An aspartate sets a negative charge on one strand of this target, close to a greasy phenylalanine and isoleucine. The target is a DUF5753 domain-containing protein from Streptosporangiaceae, and a 63-residue minibinder meets its strands and adjoining loops using two helices.

Target sequence: MGDLHPHDQNAPIIAAVERWQRDRVGVLEAAGIVLTTEGPFEALGMDPVHILRLEKPPLEIDVAIFRGGILDVTQVNRDDLSLDQKGAQVSSADELAAALDRIADC

Starting binder: SREERLRSLGRLAIPNPEAWRAWKLLRPYLRWLEFSGDGVSDEEIDEIISEGSDLIMYLISRQ

Co-folded model of the target and the binder:
């Protein structure tokens, strides 16, 4: 059983992120959510990571996305300095889009 | 616990843009190590957290 090259595994995930951004830009703007992206960031031995930032004051949400569909989600409320952290794993473009929809519904 | 310590560090970093940026890079790196790092011991992870904490506290102290 052959797995895809790690670079190939990342390409579908990143394309799904870009598609989600295009599909949701109007809804996000109407909700007052500013979406930006950073990355990819690379370090020794680490898979490239892309970070999506969703901002609607007082909320700030960062979603770090790795190959294999690993997500690290950080949410901060700058009014009360609460900080929430969670991980998730998605296995398809559809699952990624659903996860991002849930995160943006903040 | 490790998660509580990391969360407390994050809360300290929030008001300082450089420290907050450093924390937001440290957090995903640690998650990547947890998911992909067969051979990364709890001691190694605790060391990374300690070193990251020292850097973040240094950045906070410069302000």
């Amino acid at each position: 059983m052959g797995d895809l090259h790690p670079h190939d595994q990342n390409a579908p995930i990143i394309a799904a992120v870009e598609r989600w951004q295009r599909d949701r830009v109007g809804v996000l703007e109407a909700a007052g959510i500013v979406l930006t992206t950073e990355g990819p960031f690379e370090a020794l031995g680490m898979d490239p990571v892309h970070i999506l930032r969703l901002e609607k004051p007082p909320l700030e949400i960062d979603v770090a996305i790795f190959r294999g569909g690993i997500l690290d989600v950080t949410q901060v409320n700058r009014d009360d300095l609460s900080l929430d952290q969670k991980g998730a794993q998605v296995s398809s473009a559809d699952e990624l889009a659903a996860a991002l929809d849930r995160i943006a519904d903040c | 616990s490790r998660e509580e310590r990391l969360r407390s560090l994050g809360r300290l970093a929030i008001p300082n843009p450089e420290a907050w940026r450093a924390w937001k890079l440290l957090r995903p790196y640690l998650r990547w190590l947890e998911f992909s790092g067969d051979g990364v011991s709890d001691e190694e992870i605790d060391e990374i957290i300690s070193e990251g904490s020292d850097l973040i506290m240094y950045l906070i102290s410069r302000q």

All structures and changes in binding described here are computational predictions, not measurements. Each step mutates the parent, meaning the best binder so far.

## Step 1: R31A

Binder R31 forms a salt bridge with target D72 and rests against G87. What is your call on R31A: keep, cut or indifferent? Cut, since predicted binding worsens. Alanine only grazes D72, so the lost charge pair and packing probably explain the drop.

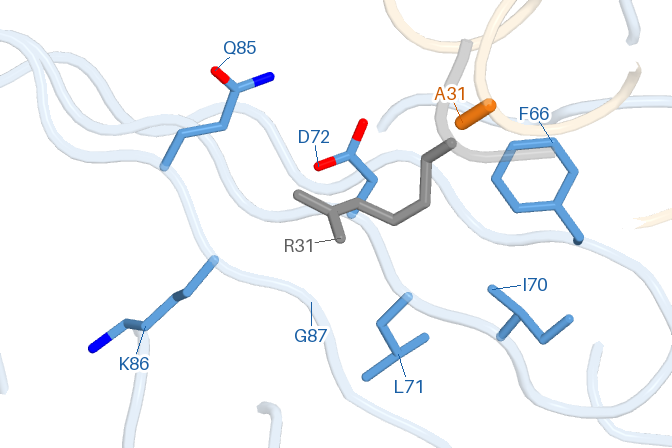
R31A is shown near target I70, D72 and G87, with the old side chain gray, the new one orange and target residues blue. The close-ups each come from a single predicted structure, whose polar contacts are dashed; some don't hold up in repeat predictions, and the text doesn't count them.

## Step 2: I14R

Binder I14 nestles against target V76 and L81, and its backbone hydrogen-bonds to R78. How would you sum up the consequence of I14R? Predicted binding is reduced. The variant cannot be placed reliably, but a long, charged side chain seems ill suited to this greasy patch.

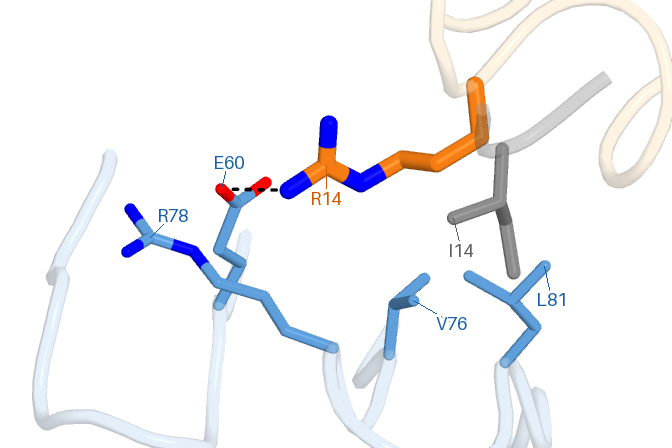
I14R is shown with target E60, V76, R78 and L81.

## Step 3: W20V/P28T

Binder W20 hydrogen-bonds to target E60 and covers T74 and V76, while binder P28 sits on target A64 and F66. Does binding go down after W20V/P28T? Yes, it is predicted to fall. The binder shifts, V20 only brushes target V76 and R78, and T28 meets target I51. The first helix also loses its contacts with target L83. Either mutation could be responsible.

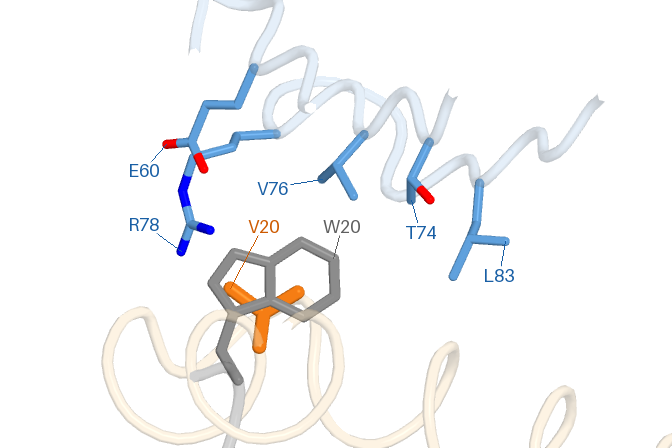
W20V is shown with target E60, T74, V76 and R78.

## Step 4: R27L

Binder R27 pairs with target D72 and lies against Q85. Is R27L a neutral change? No, it is predicted to be detrimental. No dependable structure emerges, though leucine's inability to form a salt bridge is a likely cause.

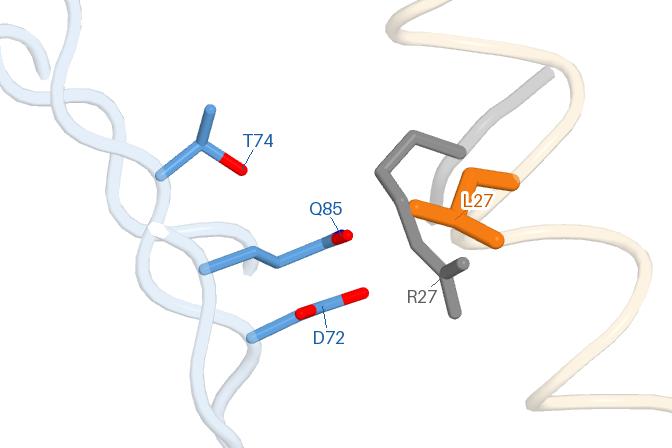
R27L is shown with target D72, T74 and Q85.

## Step 5: I14D/R21K

Binder I14 occupies the target's V76 and L81 patch, while binder R21 skims target E38 and F41. Does I14D/R21K strengthen the hold? No, computed binding gets far weaker, and the binder's placement is uncertain. Putting aspartate on a greasy surface looks costly, but its effect cannot be separated from that of R21K.

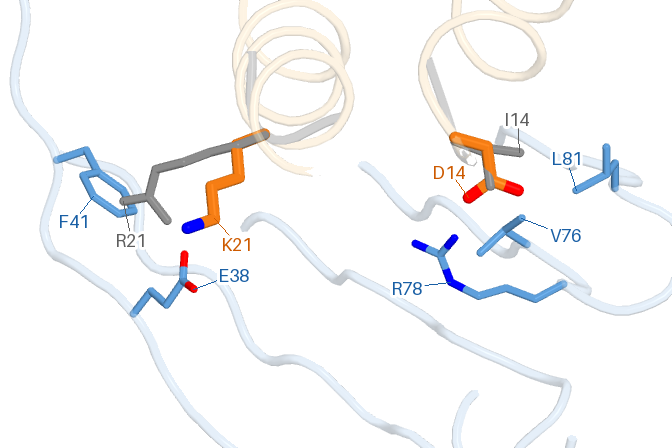
I14D/R21K is laid onto the parent's pose near target E38, F41, V76 and L81.

## Step 6: I14T

I14T keeps a branched side chain where the binder touches target V76 and L81. How does it affect recognition of the target? Predicted recognition suffers. There are no trustworthy contacts to read, but threonine may be too small and polar to replace isoleucine.

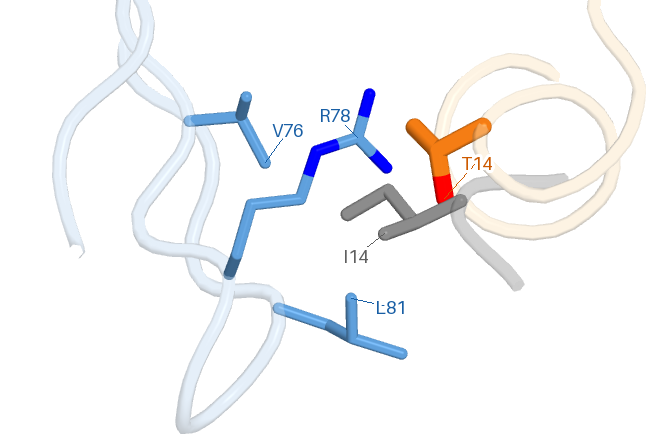
I14T is shown with target V76, R78 and L81.

## Step 7: I14V/W32E

Binder W32 spreads over target G45, M46, D47 and F66, across the site from binder I14 and its greasy patch. Would you keep I14V/W32E, cut it or shrug? Cut it, as modelled binding worsens. V14 retains isoleucine's partners, whereas E32 keeps only M46 and F66. Lost packing and an acid near target D47 may hurt, although neither mutation is tested alone.

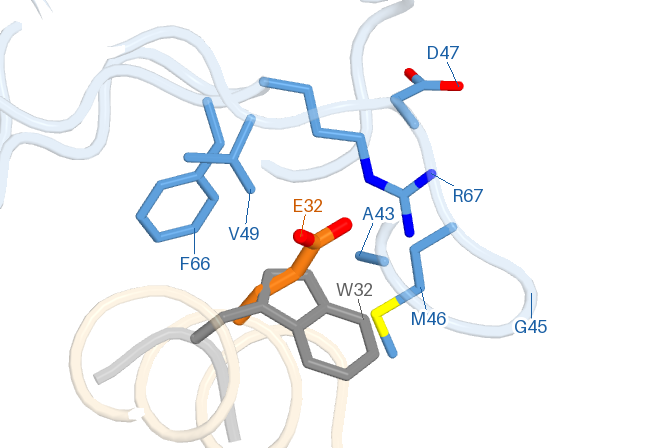
W32E is shown with target G45, M46, D47 and F66.

## Step 8: W20Y/W32Q

Binder W20 touches target E60, T74 and V76, and binder W32 covers the target's M46 loop and F66. What does W20Y/W32Q do to binding? It is predicted to be about unaltered, so the parent stays. Y20 keeps V76 and hydrogen-bonds to target D62. Q32 lies against target M46, D47, F66 and R67 and bonds to the D47 backbone. Both may be adequate substitutes, or a gain may offset a loss.

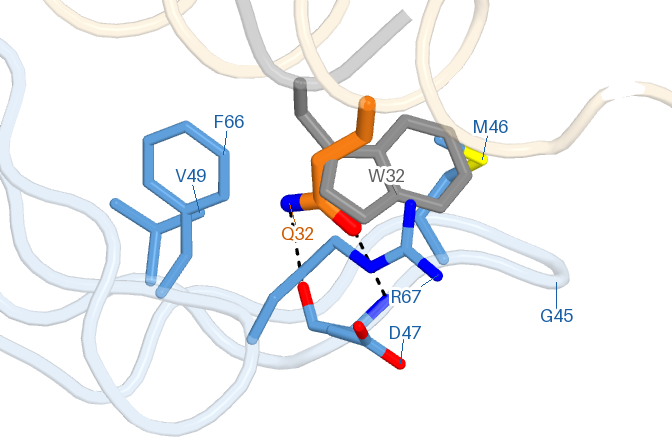
W32Q is shown with target M46, D47, F66 and R67.

## Step 9: W20K/R31H

W20K/R31H replaces the binder's ring over target T74 and V76 and one of its salt bridges to D72. Does binding drop? Yes, the prediction goes down, with no reliable arrangement of the complex. Lysine lacks a broad ring, and histidine is short and mostly uncharged, so both could contribute.

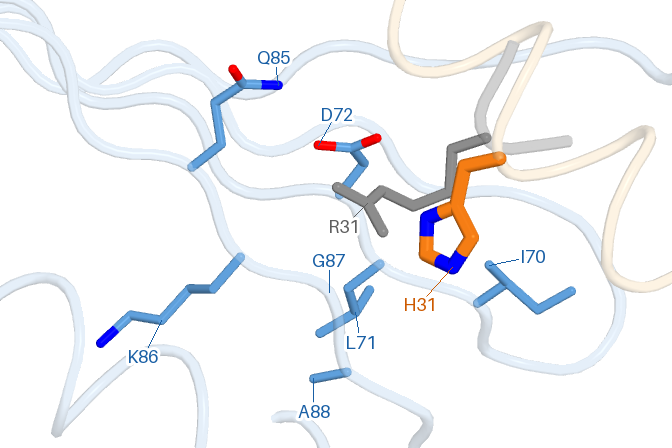
R31H is shown with target I70, D72, Q85 and G87.

## Step 10: F35Y/S36N

Binder F35 leans on target I70, while binder S36 has no steady partner. Is F35Y/S36N neutral? No, it is predicted to be beneficial, and it becomes the parent. Y35 keeps I70 and reaches target Q89, and N36 lightly touches target D47 and I70. Binder W32 gains a hydrogen bond to D47, and W20 meets target L83. The pair may help by extending this edge of the interface.

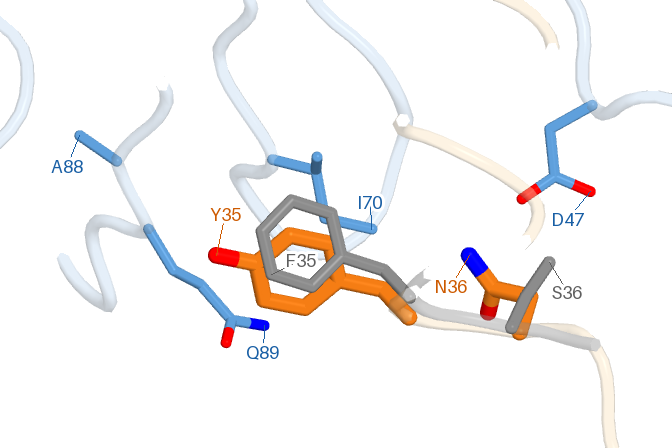
F35Y/S36N is shown with target D47, I70, A88 and Q89.

## Step 11: R7D

In this parent, R7 on the first helix only skims target L83 and D84. Does R7D tighten the binder's grip? Yes, computed binding strengthens, and the mutation is carried forward. D7 makes only glancing contact with target L83 and Q85, while binder R27 trades its D72 salt bridge for a hydrogen bond to Q85. These contacts do not readily explain the gain.

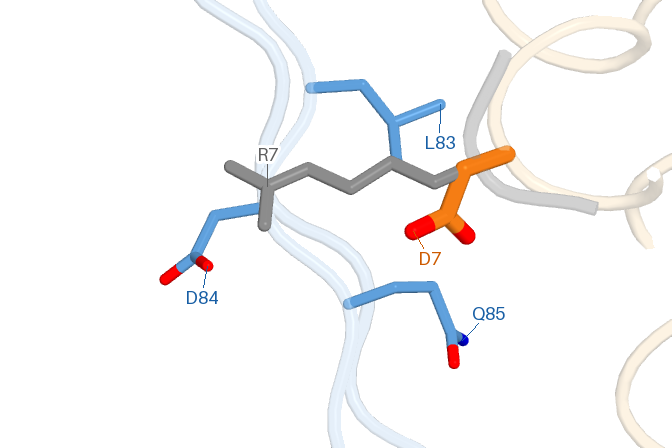
R7D is shown with target L83, D84 and Q85.

## Step 12: P15M/W20Y

P15, in a binder loop, hardly reaches target L81, and binder W20 rests on target T74, V76 and L83. What happens to recognition with P15M/W20Y? It is predicted to improve, making this the new parent. M15 settles against L81, and Y20 hydrogen-bonds to target D62 while keeping V76. Binder R11 bonds to the L83 backbone, and binder K24 gains a salt bridge with target E38. Added packing and polar pairing probably help, but the credit belongs to the two mutations together.

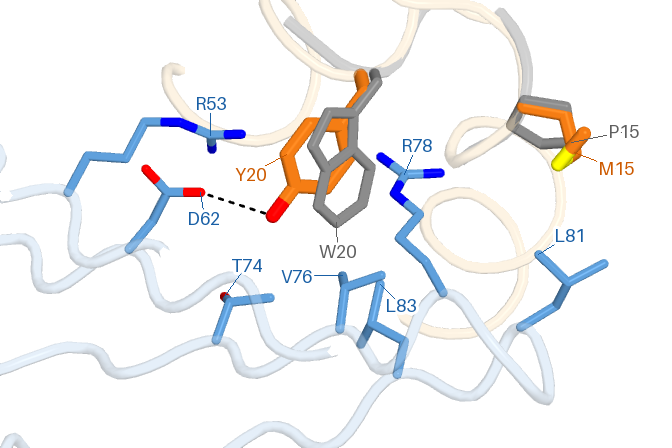
P15M/W20Y is shown with target D62, V76, L81 and L83.

## Step 13: R31V/Y35A

Binder R31 now touches target I70 and G87, pairs with D72 and hydrogen-bonds to Q85. Binder Y35 also rests on I70. Is R31V/Y35A one to keep, one to cut, or a toss-up? Cut it, because predicted binding is far worse. V31 touches only target F66, and A35 has no lasting contact. Shortening both side chains likely strips this end of the helix of much of its hold.

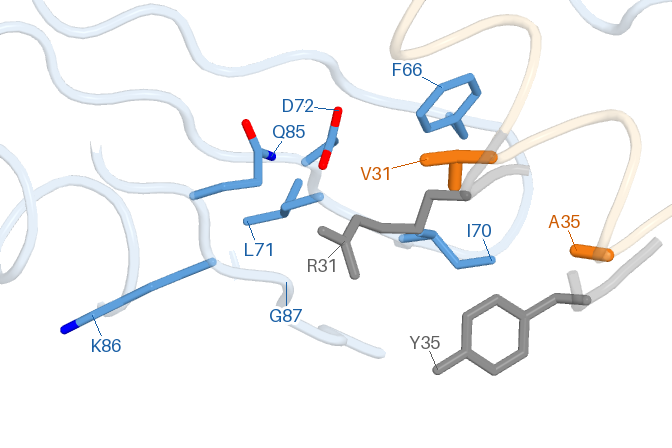
R31V/Y35A is shown with target F66, I70, D72 and Q85.

## Step 14: P28T

Binder P28, within the second helix, fits against target A64, F66 and D72. How would you summarise P28T? Modelled binding is greatly reduced. T28 touches target V49, A64 and F66, but binder D7, R11 and R27 lose their respective links to target Q85, L83 and D72. Proline may shape the helix so that these other contacts can form together.

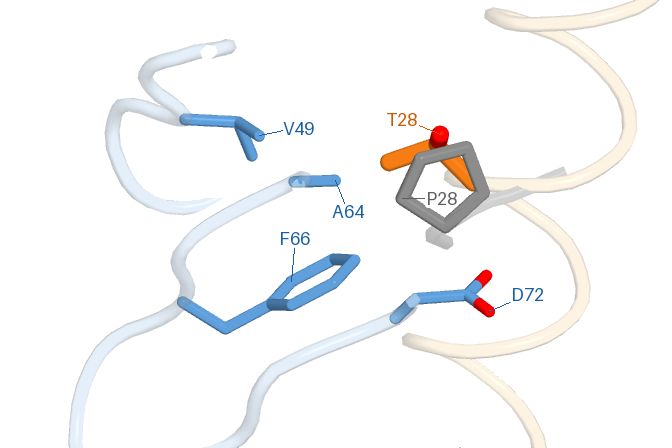
P28T is shown with target V49, A64, F66 and D72.

## Step 15: Y20S/R31A

Binder Y20 engages target D62 and V76, and binder R31 holds the area around target D72. Does binding fall with Y20S/R31A? Yes, it is predicted to fall steeply, and the binder has no convincing placement. R31A alone hurt the starting design, and losing the tyrosine ring may add to the damage.

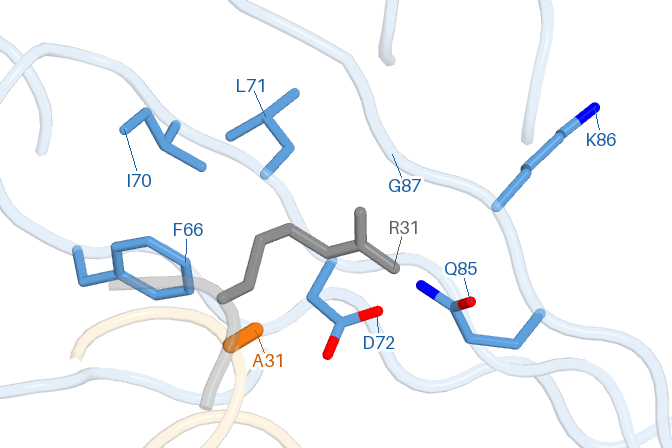
R31A is shown with target F66, I70, D72 and G87.

## Step 16: R31N/W32H

Next to binder R31 and its salt bridge to target D72, W32 covers target M46, D47 and F66 and hydrogen-bonds to D47. Is R31N/W32H neutral for binding? No, it is computed to be highly detrimental. N31 manages a hydrogen bond to D72, and H32 merely brushes target R67. The smaller pair probably cannot replace the lost charge and surface.

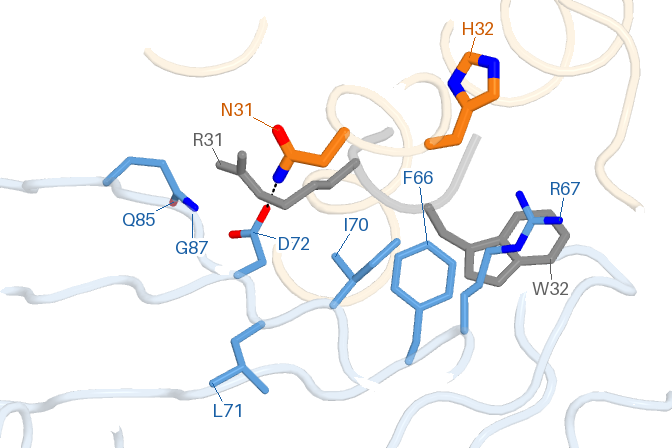
R31N/W32H is shown with target F66, R67, I70 and D72.

## Step 17: K24Y

Binder K24 forms salt bridges with target E38 and D62, but also lies near the like charge of R53. Does K24Y strengthen the hold? No, binding is expected to be far weaker. The new contacts are uncertain, but pairing with two acids is probably worth more than relief from one repulsion.

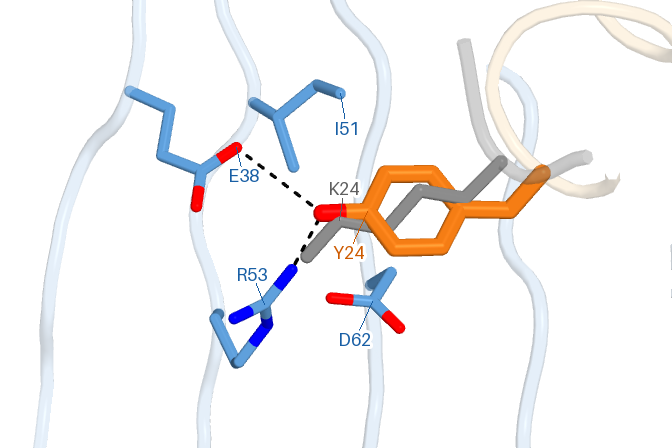
K24Y is shown with target E38, I51, R53 and D62.

## The resulting design

The best design is the parent made in step 12. It carries R7D/P15M/W20Y/F35Y/S36N and is predicted to bind far better than the start, with a confidently modelled interface.

Final binder: SREERLDSLGRLAIMNPEAYRAWKLLRPYLRWLEYNGDGVSDEEIDEIISEGSDLIMYLISRQ

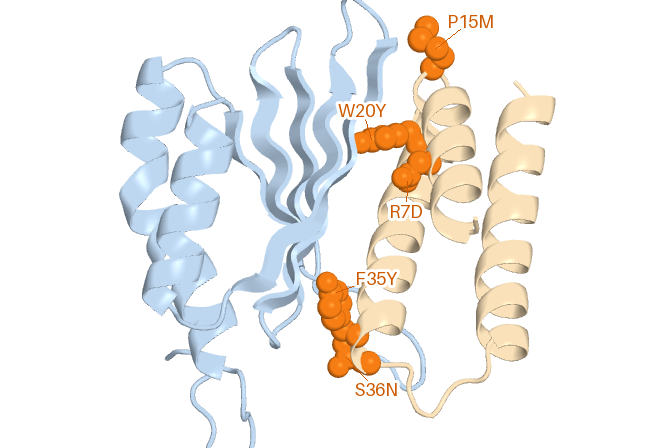
The whole final complex is shown with the target pale blue, the binder pale orange and the side chains that differ from the start as orange spheres.

## What this target wants

The predictions favor long, positive side chains facing the target's acids: binder R27 and R31 at D72, and binder K24 between E38 and D62. Among them, they favor proline at binder position 28, over target A64 and F66.

On one flank, the models prefer greasy residues at binder positions 14 and 15, against the target's V76 and L81 patch, and an aromatic ring at 20, where tyrosine can also bond to target D62. On the other, binder W32 covers the target's M46 loop and Y35 rests on target I70. Glutamine at 32 is tolerated alongside W20Y, which suggests that packing combined with hydrogen bonding suits that spot. Aspartate is favored over arginine at binder position 7, for unclear reasons.

The predictions argue against charged or polar residues at binder position 14, threonine at 28, and loss of the positive charge at 24, 27 or 31. Variants without a ring at 20 or 35, or with glutamate or histidine at 32, also fare worse, though each of those changes is seen only alongside another mutation.